The target is Group-specific protein, with this sequence: MYSTLQYFFKAYCTLSVHEEEIAEAMKEFLEQEEQENIQNLQEELLHICEDEAWEEGCVLAAKYGNRIWSLEETKNHLEIFMQLLHTKKA

Starting antibody Fv, with heavy chain (HC) and light chain (LC) each numbered sequentially: VH: QVQLVQSGAEVKKPGASVKVSCKGSGYDISAKMIHWVRQAPGQRLEWIGEILPLLNQPKYNQKFKGRVTLTVDISASTAYMELSSLRSEDTAVYYCARNLDIDILDIWGQGTLVTVSS VL: DVVMTQSPLSLPVTPGEPASISCRSSQSLLYVSGYYLLNWYLQKPGQSPQLLIYGASKRFSGVPDRFSGSGSGTDFTLKISRVEAEDVGVYYCMQGVQGPLTFGQGTKVEIK

In silico complex, binder last:
């Protein structure tokens, strides 16, 4: 369902990535990934936000990202991801 | 209750600097971007810049060409905007605003009037 | 910079009647998948701006359902189905697709 977010957790949120480094992991995704993957993640996050499907984000973080987040923590992280992914061309 | 409370009005002479504070309460200030917007008398709203507190990562409107500096003191839950080399056209009400999601400014400060006169 | 153009700039209305405000952008405001980064704000007399509509058509929490937004691409509309006295003020559209973020000129809604 949220395959690109799943990929992000698997590939960028490994066991060696500390909680304070999660925002930097998203910046690395933005730098390393093709525009198609960036757009796919933007759409997935927007869909989660519009549906208030924050529990699905919790499940993905636990299942693929090696971390247990509360609903509030999940919302904060995913909103930061949305902000970071919206780079606004100058 | 989520609030942004700004510092009081300022009167400055041309060439001076001003630093406006914006204290957030009722939420984790580090988790949300803060925008700064101004409104000169009778004019439209004008975006100054934004800062993501967690990464201390400001972005600026090029119109201000290095005259503006955005900072955050997370421990004090306070964002700051400093504008230097003030001109009379910088007379405006300056607002801080919280970013919800993607450039959705959901909570605004009460505004700070900055008057620049000789 | 993306230029935002509102019309009308002044809109006197009779209480209980509908009102309609147009906002046009100099380029598409599409973000992704039919989602447009176009927001509407109301600035009541002596107050800070307050959010009404985001994503062109989504009402922010607590905004009465007499307010509706529509549009796509470069052309957007805010409608008030029945204007009330508390609706007076200046309405602004804002785009979020490109920096700098830019606002329309404002539409002053007044009771006549």
């Amino acid at each position: 369902m949220y395959s690109t977010l799943q990929y992000f957790f698997k590939a960028y949120c490994t066991l060696s990535v500390h909680e304070e480094e999660i925002a930097e992991a998203m910046k690395e995704f933005l730098e390393q990934e093709e525009q198609e993957n960036i757009q796919n993640l933007q759409e997935e996050l927007l869909h989660i936000c519009e549906d208030e499907a924050w529990e699905e984000g919790c499940v993905l973080a636990a299942k693929y990202g090696n971390r247990i987040w509360s609903l509030e923590e999940t919302k904060n992280h995913l909103e930061i991801f949305m902000q970071l992914l919206h780079t606004k061309k100058a | 209750q989520v609030q942004l409370v700004q510092s009081g009005a300022e009167v400055k002479k041309p060439g001076a600097s001003v630093k406006v504070s914006c204290k957030g309460s009722g939420y984790d200030i580090s988790a949300k971007m803060i925008h700064w917007v101004r409104q000169a008398p009778g004019q439209r709203l004008e975006w100054i810049g934004e800062i993501l507190p967690l990464l201390n990562q400001p972005k600026y409107n090029q119109k201000f060409k290095g005259r503006v500096t955005l900072t955050v003191d997370i421990s004090a839950s306070t964002a700051y905007m400093e504008l230097s080399s003030l001109r009379s056209e910088d007379t405006a009400v300056y607002y801080c605003a919280r970013n919800l999601d993607i450039d959705i400014l959901d909570i605004w400060g009460q505004g700070t009037l900055v008057t620049v006169s000789s | 910079d993306v230029v935002m153009t509102q019309s009308p700039l002044s809109l006197p209305v009779t209480p209980g009647e509908p009102a309609s405000i147009s906002c046009r952008s100099s380029q598409s405001l599409l973000y992704v998948s039919g989602y447009y980064l176009l927001n509407w704000y109301l600035q009541k007399p002596g107050q800070s701006p307050q959010l009404l509509i985001y994503g062109a058509s989504k009402r922010f929490s607590g905004v009465p359902d007499r307010f509706s937004g529509s549009g796509s691409g470069t052309d957007f509309t805010l409608k008030i189905s029945r204007v009330e006295a508390e609706d007076v003020g200046v309405y602004y559209c804002m785009q979020g697709v490109q920096g700098p973020l830019t606002f329309g000129q404002g539409t002053k809604v007044e009771i006549k």

All structures and outcomes described here are a model's predictions, and none has been measured in an experiment.

## Design 1: LC position 31

Changing LC tyrosine 31 to arginine gives a large predicted loss. In the parent sequence, meaning the best design so far, this CDR-L1 ring rests against target Gln42 and His86. With arginine, the model cannot place the antibody with confidence. A flexible, charged chain seems a poor substitute for a flat aromatic surface.

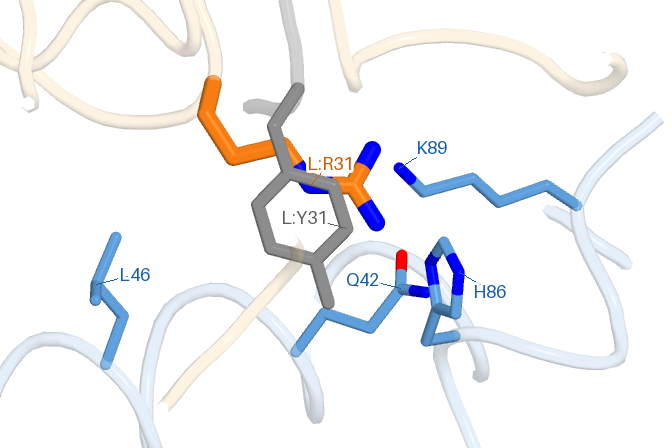
LC tyrosine 31 (gray) to arginine (orange), with target Gln42, Leu46, His86 and Lys89 in blue. Each close-up shows one of several predicted models, with close polar atoms joined by dashes; the discussion ignores those that don't recur across predictions.

## Design 2: HC positions 31, 33 and 99, LC position 98

This design combines HC alanine 31 to glutamine, HC methionine 33 to histidine, HC asparagine 99 to leucine and LC glutamine 98 to aspartate. It is far less likely to bind, by the model.

Beforehand, HC Ala31 touches target Asn76, while HC Met33 holds target Gln83 through packing and a backbone hydrogen bond. The other two residues only graze the target. No reliable pose emerges for the variant, and the loss cannot be assigned to any one change.

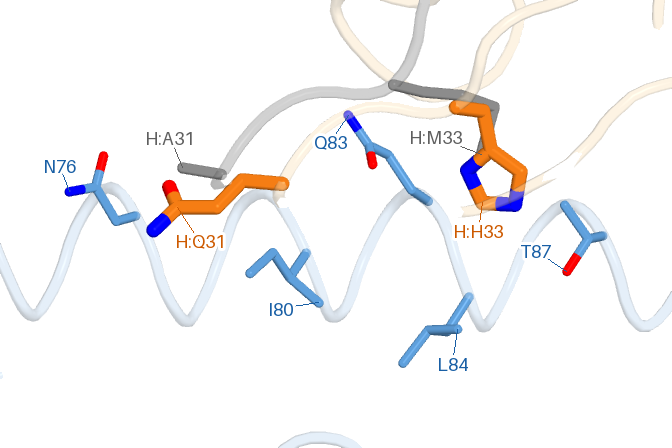
HC methionine 33 to histidine and alanine 31 to glutamine, with target Asn76, Ile80 and Gln83.

## Design 3: LC position 32

With LC valine 32 changed to serine, predicted binding is greatly reduced. Valine lies against target Glu43, whereas serine leaves the pose uncertain. Even a charged residue such as glutamate offers methylene groups for packing, and the smaller, polar serine may cover them poorly.

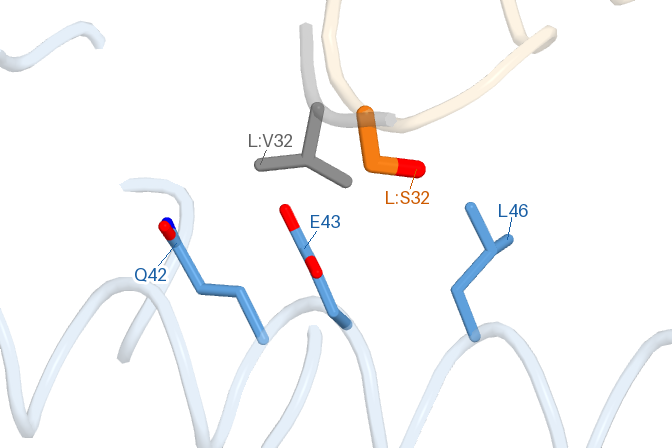
LC valine 32 to serine, with target Gln42, Glu43 and Leu46.

## Design 4: HC position 103

Changing HC aspartate 103 to proline leaves predicted binding essentially unchanged. The CDR-H3 aspartate makes a hydrogen bond to target His86 and a salt bridge with target Lys88. Proline simply leans on His86, and the bridge from HC Glu50 to Lys88 also disappears. New hydrogen bonds to target Gln83, from HC Asn99 and the HC Ala31 backbone, may compensate.

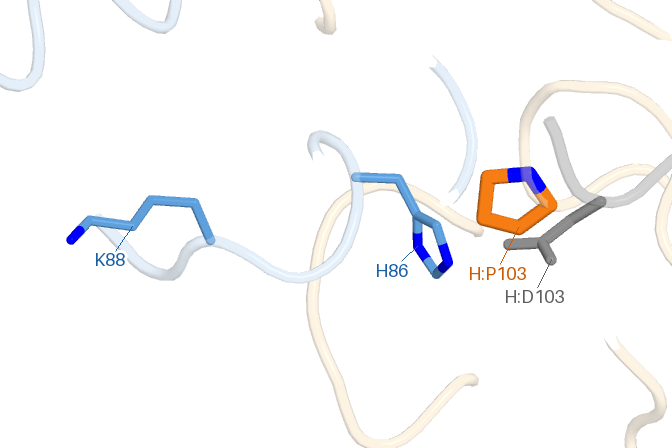
HC aspartate 103 to proline, with target His86 and Lys88.

## Design 5: LC position 31

LC tyrosine 31 to leucine brings a large predicted loss. The ring's contacts with target Gln42 and His86 give way to an uncertain pose. Leucine is nonpolar but shorter and branched, so hydrophobicity alone appears insufficient here.

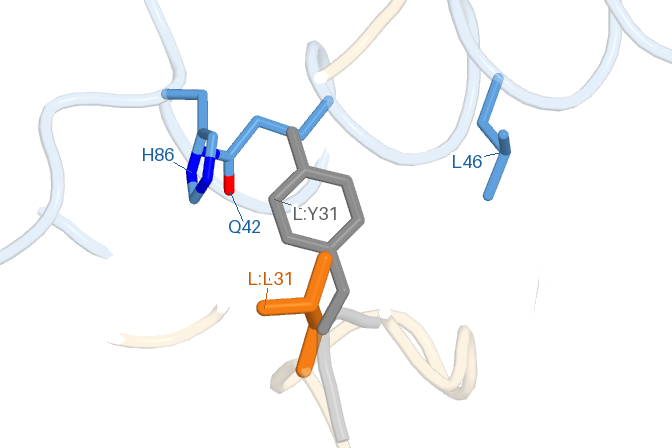
LC tyrosine 31 to leucine, overlaid on the parent's pose, with target Gln42, Leu46 and His86.

## Design 6: HC position 103

After changing HC aspartate 103 to valine, the design is about as likely to bind, by the model. Like proline, valine packs against target His86, both salt bridges to target Lys88 vanish, and the HC Ala31 backbone bonds to target Gln83. This position apparently does not require a charge.

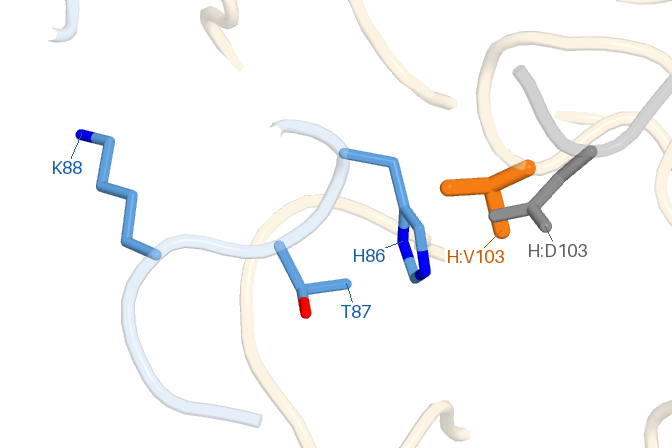
HC aspartate 103 to valine, with target His86, Thr87 and Lys88.

## Design 7: HC position 54

HC leucine 54 to phenylalanine gives no clear predicted gain or loss. The CDR-H2 leucine only brushes target Ala23 and Ile80, while the larger ring settles against Ala23. Added contact does not automatically improve a design.

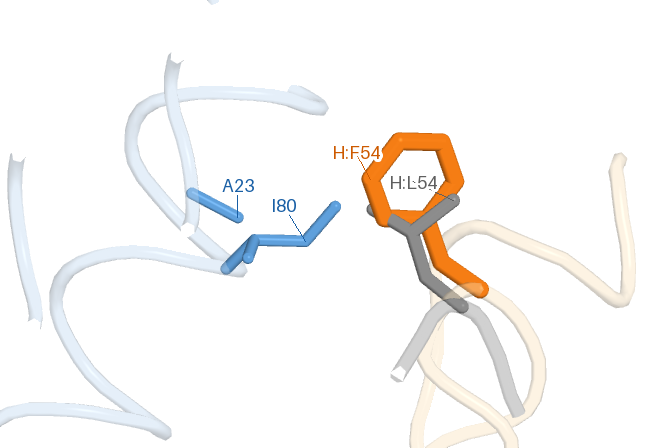
HC leucine 54 to phenylalanine, with target Ala23 and Ile80.

## Design 8: LC position 101

When LC leucine 101 changes to tyrosine, predicted binding stays about the same. Packing against target Lys88 is exchanged for a hydrogen bond to target His86. Both salt bridges to Lys88 are lost, as is the contact of LC Tyr31 with His86, so gains and losses plausibly cancel.

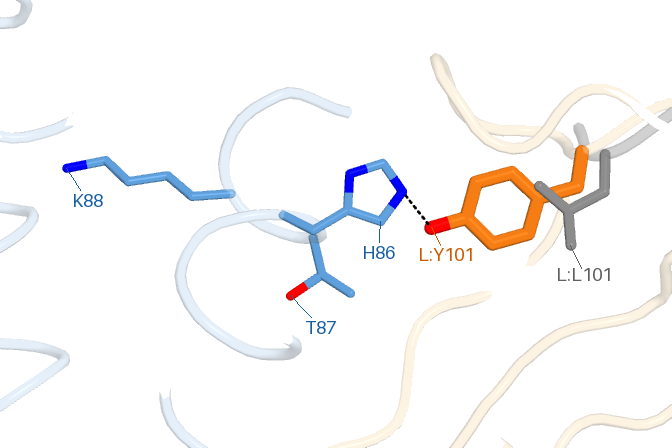
LC leucine 101 to tyrosine, with target His86, Thr87 and Lys88.

## Design 9: LC position 99

Changing LC glycine 99 to tyrosine leaves predicted binding roughly unchanged. This CDR-L3 glycine hardly reaches the target's terminal residues, Lys88 to Ala90. Tyrosine lies against Lys88 and forms a main-chain hydrogen bond with target Lys89, without evident benefit.

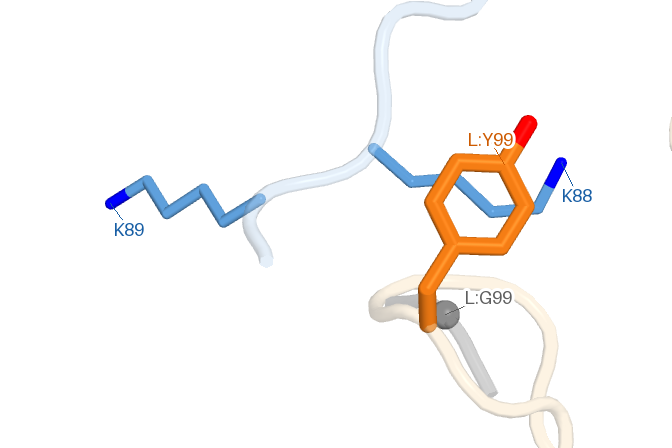
LC glycine 99 to tyrosine, with target Lys88 and Lys89.

## Design 10: LC position 99

LC glycine 99 to threonine produces a predicted gain. Where glycine makes only glancing contact, threonine packs against target Lys88, and their backbones share a hydrogen bond. LC Gln98 also meets target Ala90, although LC Leu101 loses its contact with Lys88. Since tyrosine also packs there, the backbone bond to Lys88 is the likelier explanation. This design becomes the parent sequence.

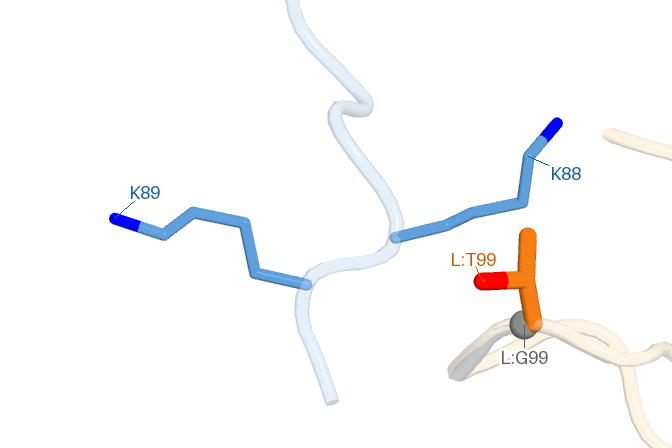
LC glycine 99 to threonine, with target Lys88 and Lys89.

## Design 11: LC position 31

Changing LC tyrosine 31 to asparagine makes the design much less likely to bind, by the model. Again no dependable pose remains once the ring leaves target Gln42 and His86. Charged, aliphatic and small polar replacements all fare badly, suggesting that the site needs tyrosine's size and shape.

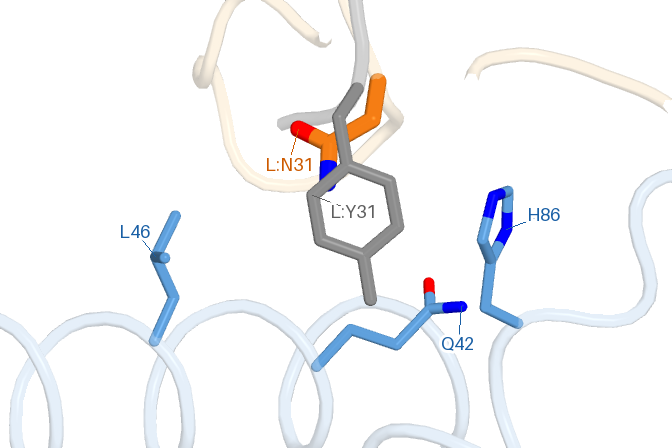
LC tyrosine 31 to asparagine, overlaid on the parent's pose, with target Gln42, Leu46 and His86.

## Design 12: LC position 58

With LC lysine 58 changed to histidine, predicted binding is reduced. The CDR-L2 lysine lies along target Glu50 and forms a salt bridge with it. Histidine, shorter and mostly neutral, scarcely reaches that glutamate, which probably accounts for the loss.

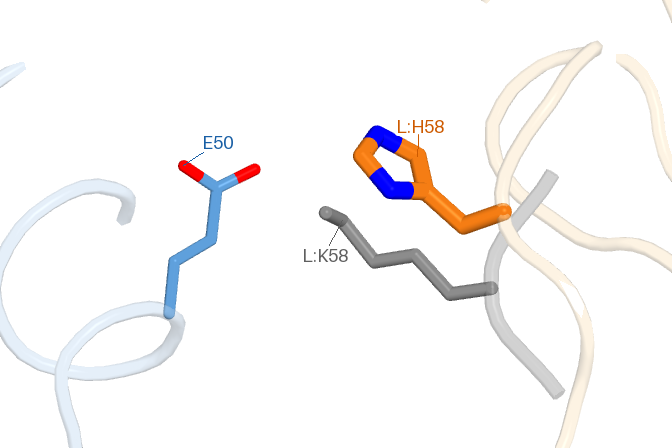
LC lysine 58 to histidine, with target Glu50.

## Design 13: HC position 101

Changing HC aspartate 101 to arginine improves predicted binding. Aspartate touches target Cys49 but places a negative charge near target Glu79. Arginine forms a salt bridge with Glu79 and packs against it and target Cys49 and Met82. Nearby, HC Ala31 trades contact with target Asn76 for a backbone hydrogen bond to target Gln83. Turning repulsion into attraction is a plausible source of the gain, and this design becomes the parent sequence.

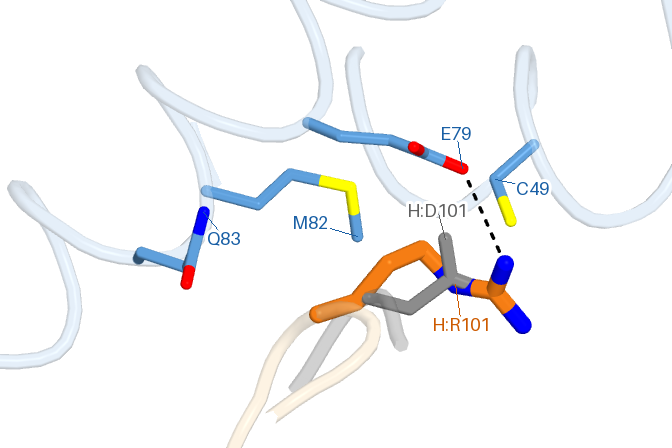
HC aspartate 101 to arginine, with target Cys49, Glu79, Met82 and Gln83.

## Design 14: LC position 99

LC threonine 99 to serine leaves predicted binding effectively unchanged. Lacking threonine's methyl group, serine loses the packing against target Lys88 but keeps the backbone hydrogen bond. This supports the idea that the bond matters more. The parent sequence retains threonine.

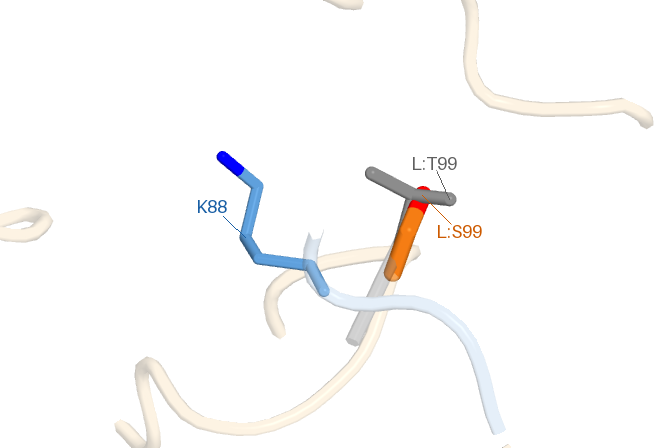
LC threonine 99 to serine, with target Lys88.

## Design 15: LC position 99

LC threonine 99 to tryptophan results in a predicted loss. Tryptophan does the opposite of serine, keeping the packing against target Lys88 while losing the backbone bond. LC Gln98 also leaves target Ala90, and HC Lys59 loses a hydrogen bond to the backbone of target Thr87. The bulky ring may displace the target's tail.

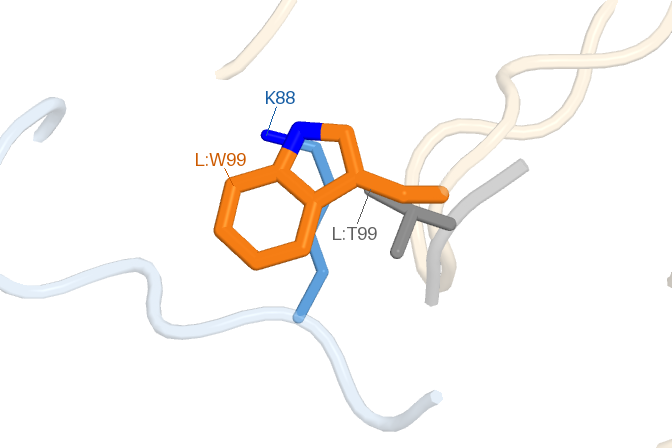
LC threonine 99 to tryptophan, with target Lys88.

## Design 16: HC positions 57, 100 and 101, LC position 99

Here HC glutamine 57 to glutamate accompanies HC leucine 100 to lysine, HC arginine 101 to aspartate and LC threonine 99 to serine. The design is more likely to bind, by the model.

At HC position 57, simple packing against target Lys27 becomes a salt bridge, despite the like charge of target Glu24 nearby. HC Lys100, like the leucine before it, only skims target Glu79. HC Asp101 gives up arginine's bridge and again sets a negative charge beside Glu79, while LC Ser99 preserves the backbone bond to target Lys88.

The new bridge may help, and the lysine may offset the local negative charge. However, neither is tested alone, and the contacts do not fully explain a gain that comes with losing the arginine. All four changes enter the parent sequence.

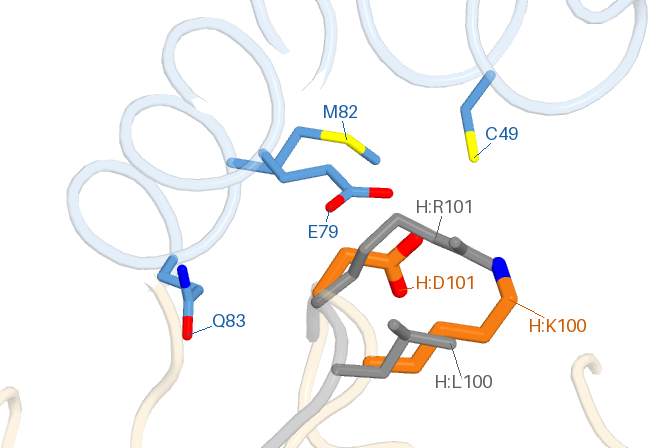
HC arginine 101 to aspartate and leucine 100 to lysine, with target Cys49, Glu79, Met82 and Gln83.

## Design 17: HC position 32, LC positions 32, 33 and 99

This design changes HC lysine 32 to leucine, LC valine 32 to glutamine, LC serine 33 to methionine and LC serine 99 to arginine. Predicted binding is sharply reduced.

HC Leu32 touches target Glu79 but cannot keep lysine's salt bridge. Target Lys88 loses both its backbone bond to LC position 99 and its bridge to HC Glu50. In return, LC Gln32 adds a hydrogen bond to target Gln42, and LC Met33 spreads across target Glu43, Leu46 and His47. The lost polar contacts may outweigh these additions, though no single change can be blamed.

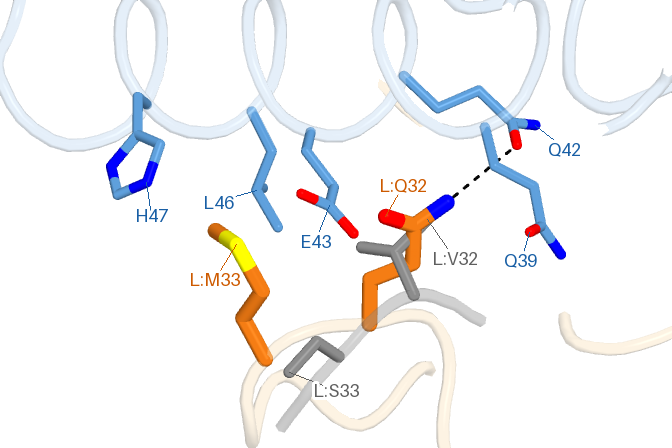
LC valine 32 to glutamine and serine 33 to methionine, with target Gln42, Glu43, Leu46 and His47.

## What the predictions favor

Design 16 is the best overall, with a large predicted gain over the start, from which it differs by HC Glu57, HC Lys100 and LC Ser99. Its sequence is: VH: QVQLVQSGAEVKKPGASVKVSCKGSGYDISAKMIHWVRQAPGQRLEWIGEILPLLNEPKYNQKFKGRVTLTVDISASTAYMELSSLRSEDTAVYYCARNKDIDILDIWGQGTLVTVSS VL: DVVMTQSPLSLPVTPGEPASISCRSSQSLLYVSGYYLLNWYLQKPGQSPQLLIYGASKRFSGVPDRFSGSGSGTDFTLKISRVEAEDVGVYYCMQGVQSPLTFGQGTKVEIK

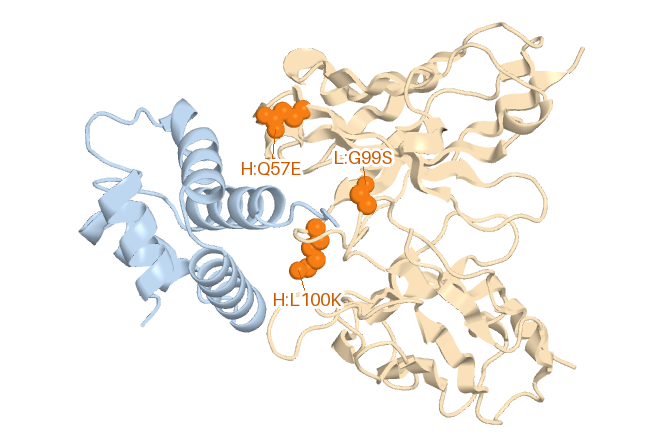
The final complex, with the target pale blue, the binder pale orange and side chains that differ from the start as orange spheres.

Along the target helix from Gln42 to Glu50, the predictions favor an aromatic LC Tyr31, a nonpolar LC Val32 and a long, positive LC Lys58. At the target's tail, they favor serine or threonine at LC position 99, whose backbone can pair with target Lys88.

Around target Glu79, the better designs keep HC Lys32 and add a positive residue, either HC Arg101 or HC Lys100. The latter is supported only in a combination that includes HC Glu57 facing target Lys27. HC Met33, Leu52 and Ile102 supply nonpolar packing between target Met82 and His86, although none is varied alone. HC positions 54 and 103 and LC position 101 tolerate the replacements tried.

The predictions argue against removing the LC Tyr31 ring, putting serine at LC position 32, giving up the salt bridge to target Glu50, or placing a bulky side chain at LC position 99.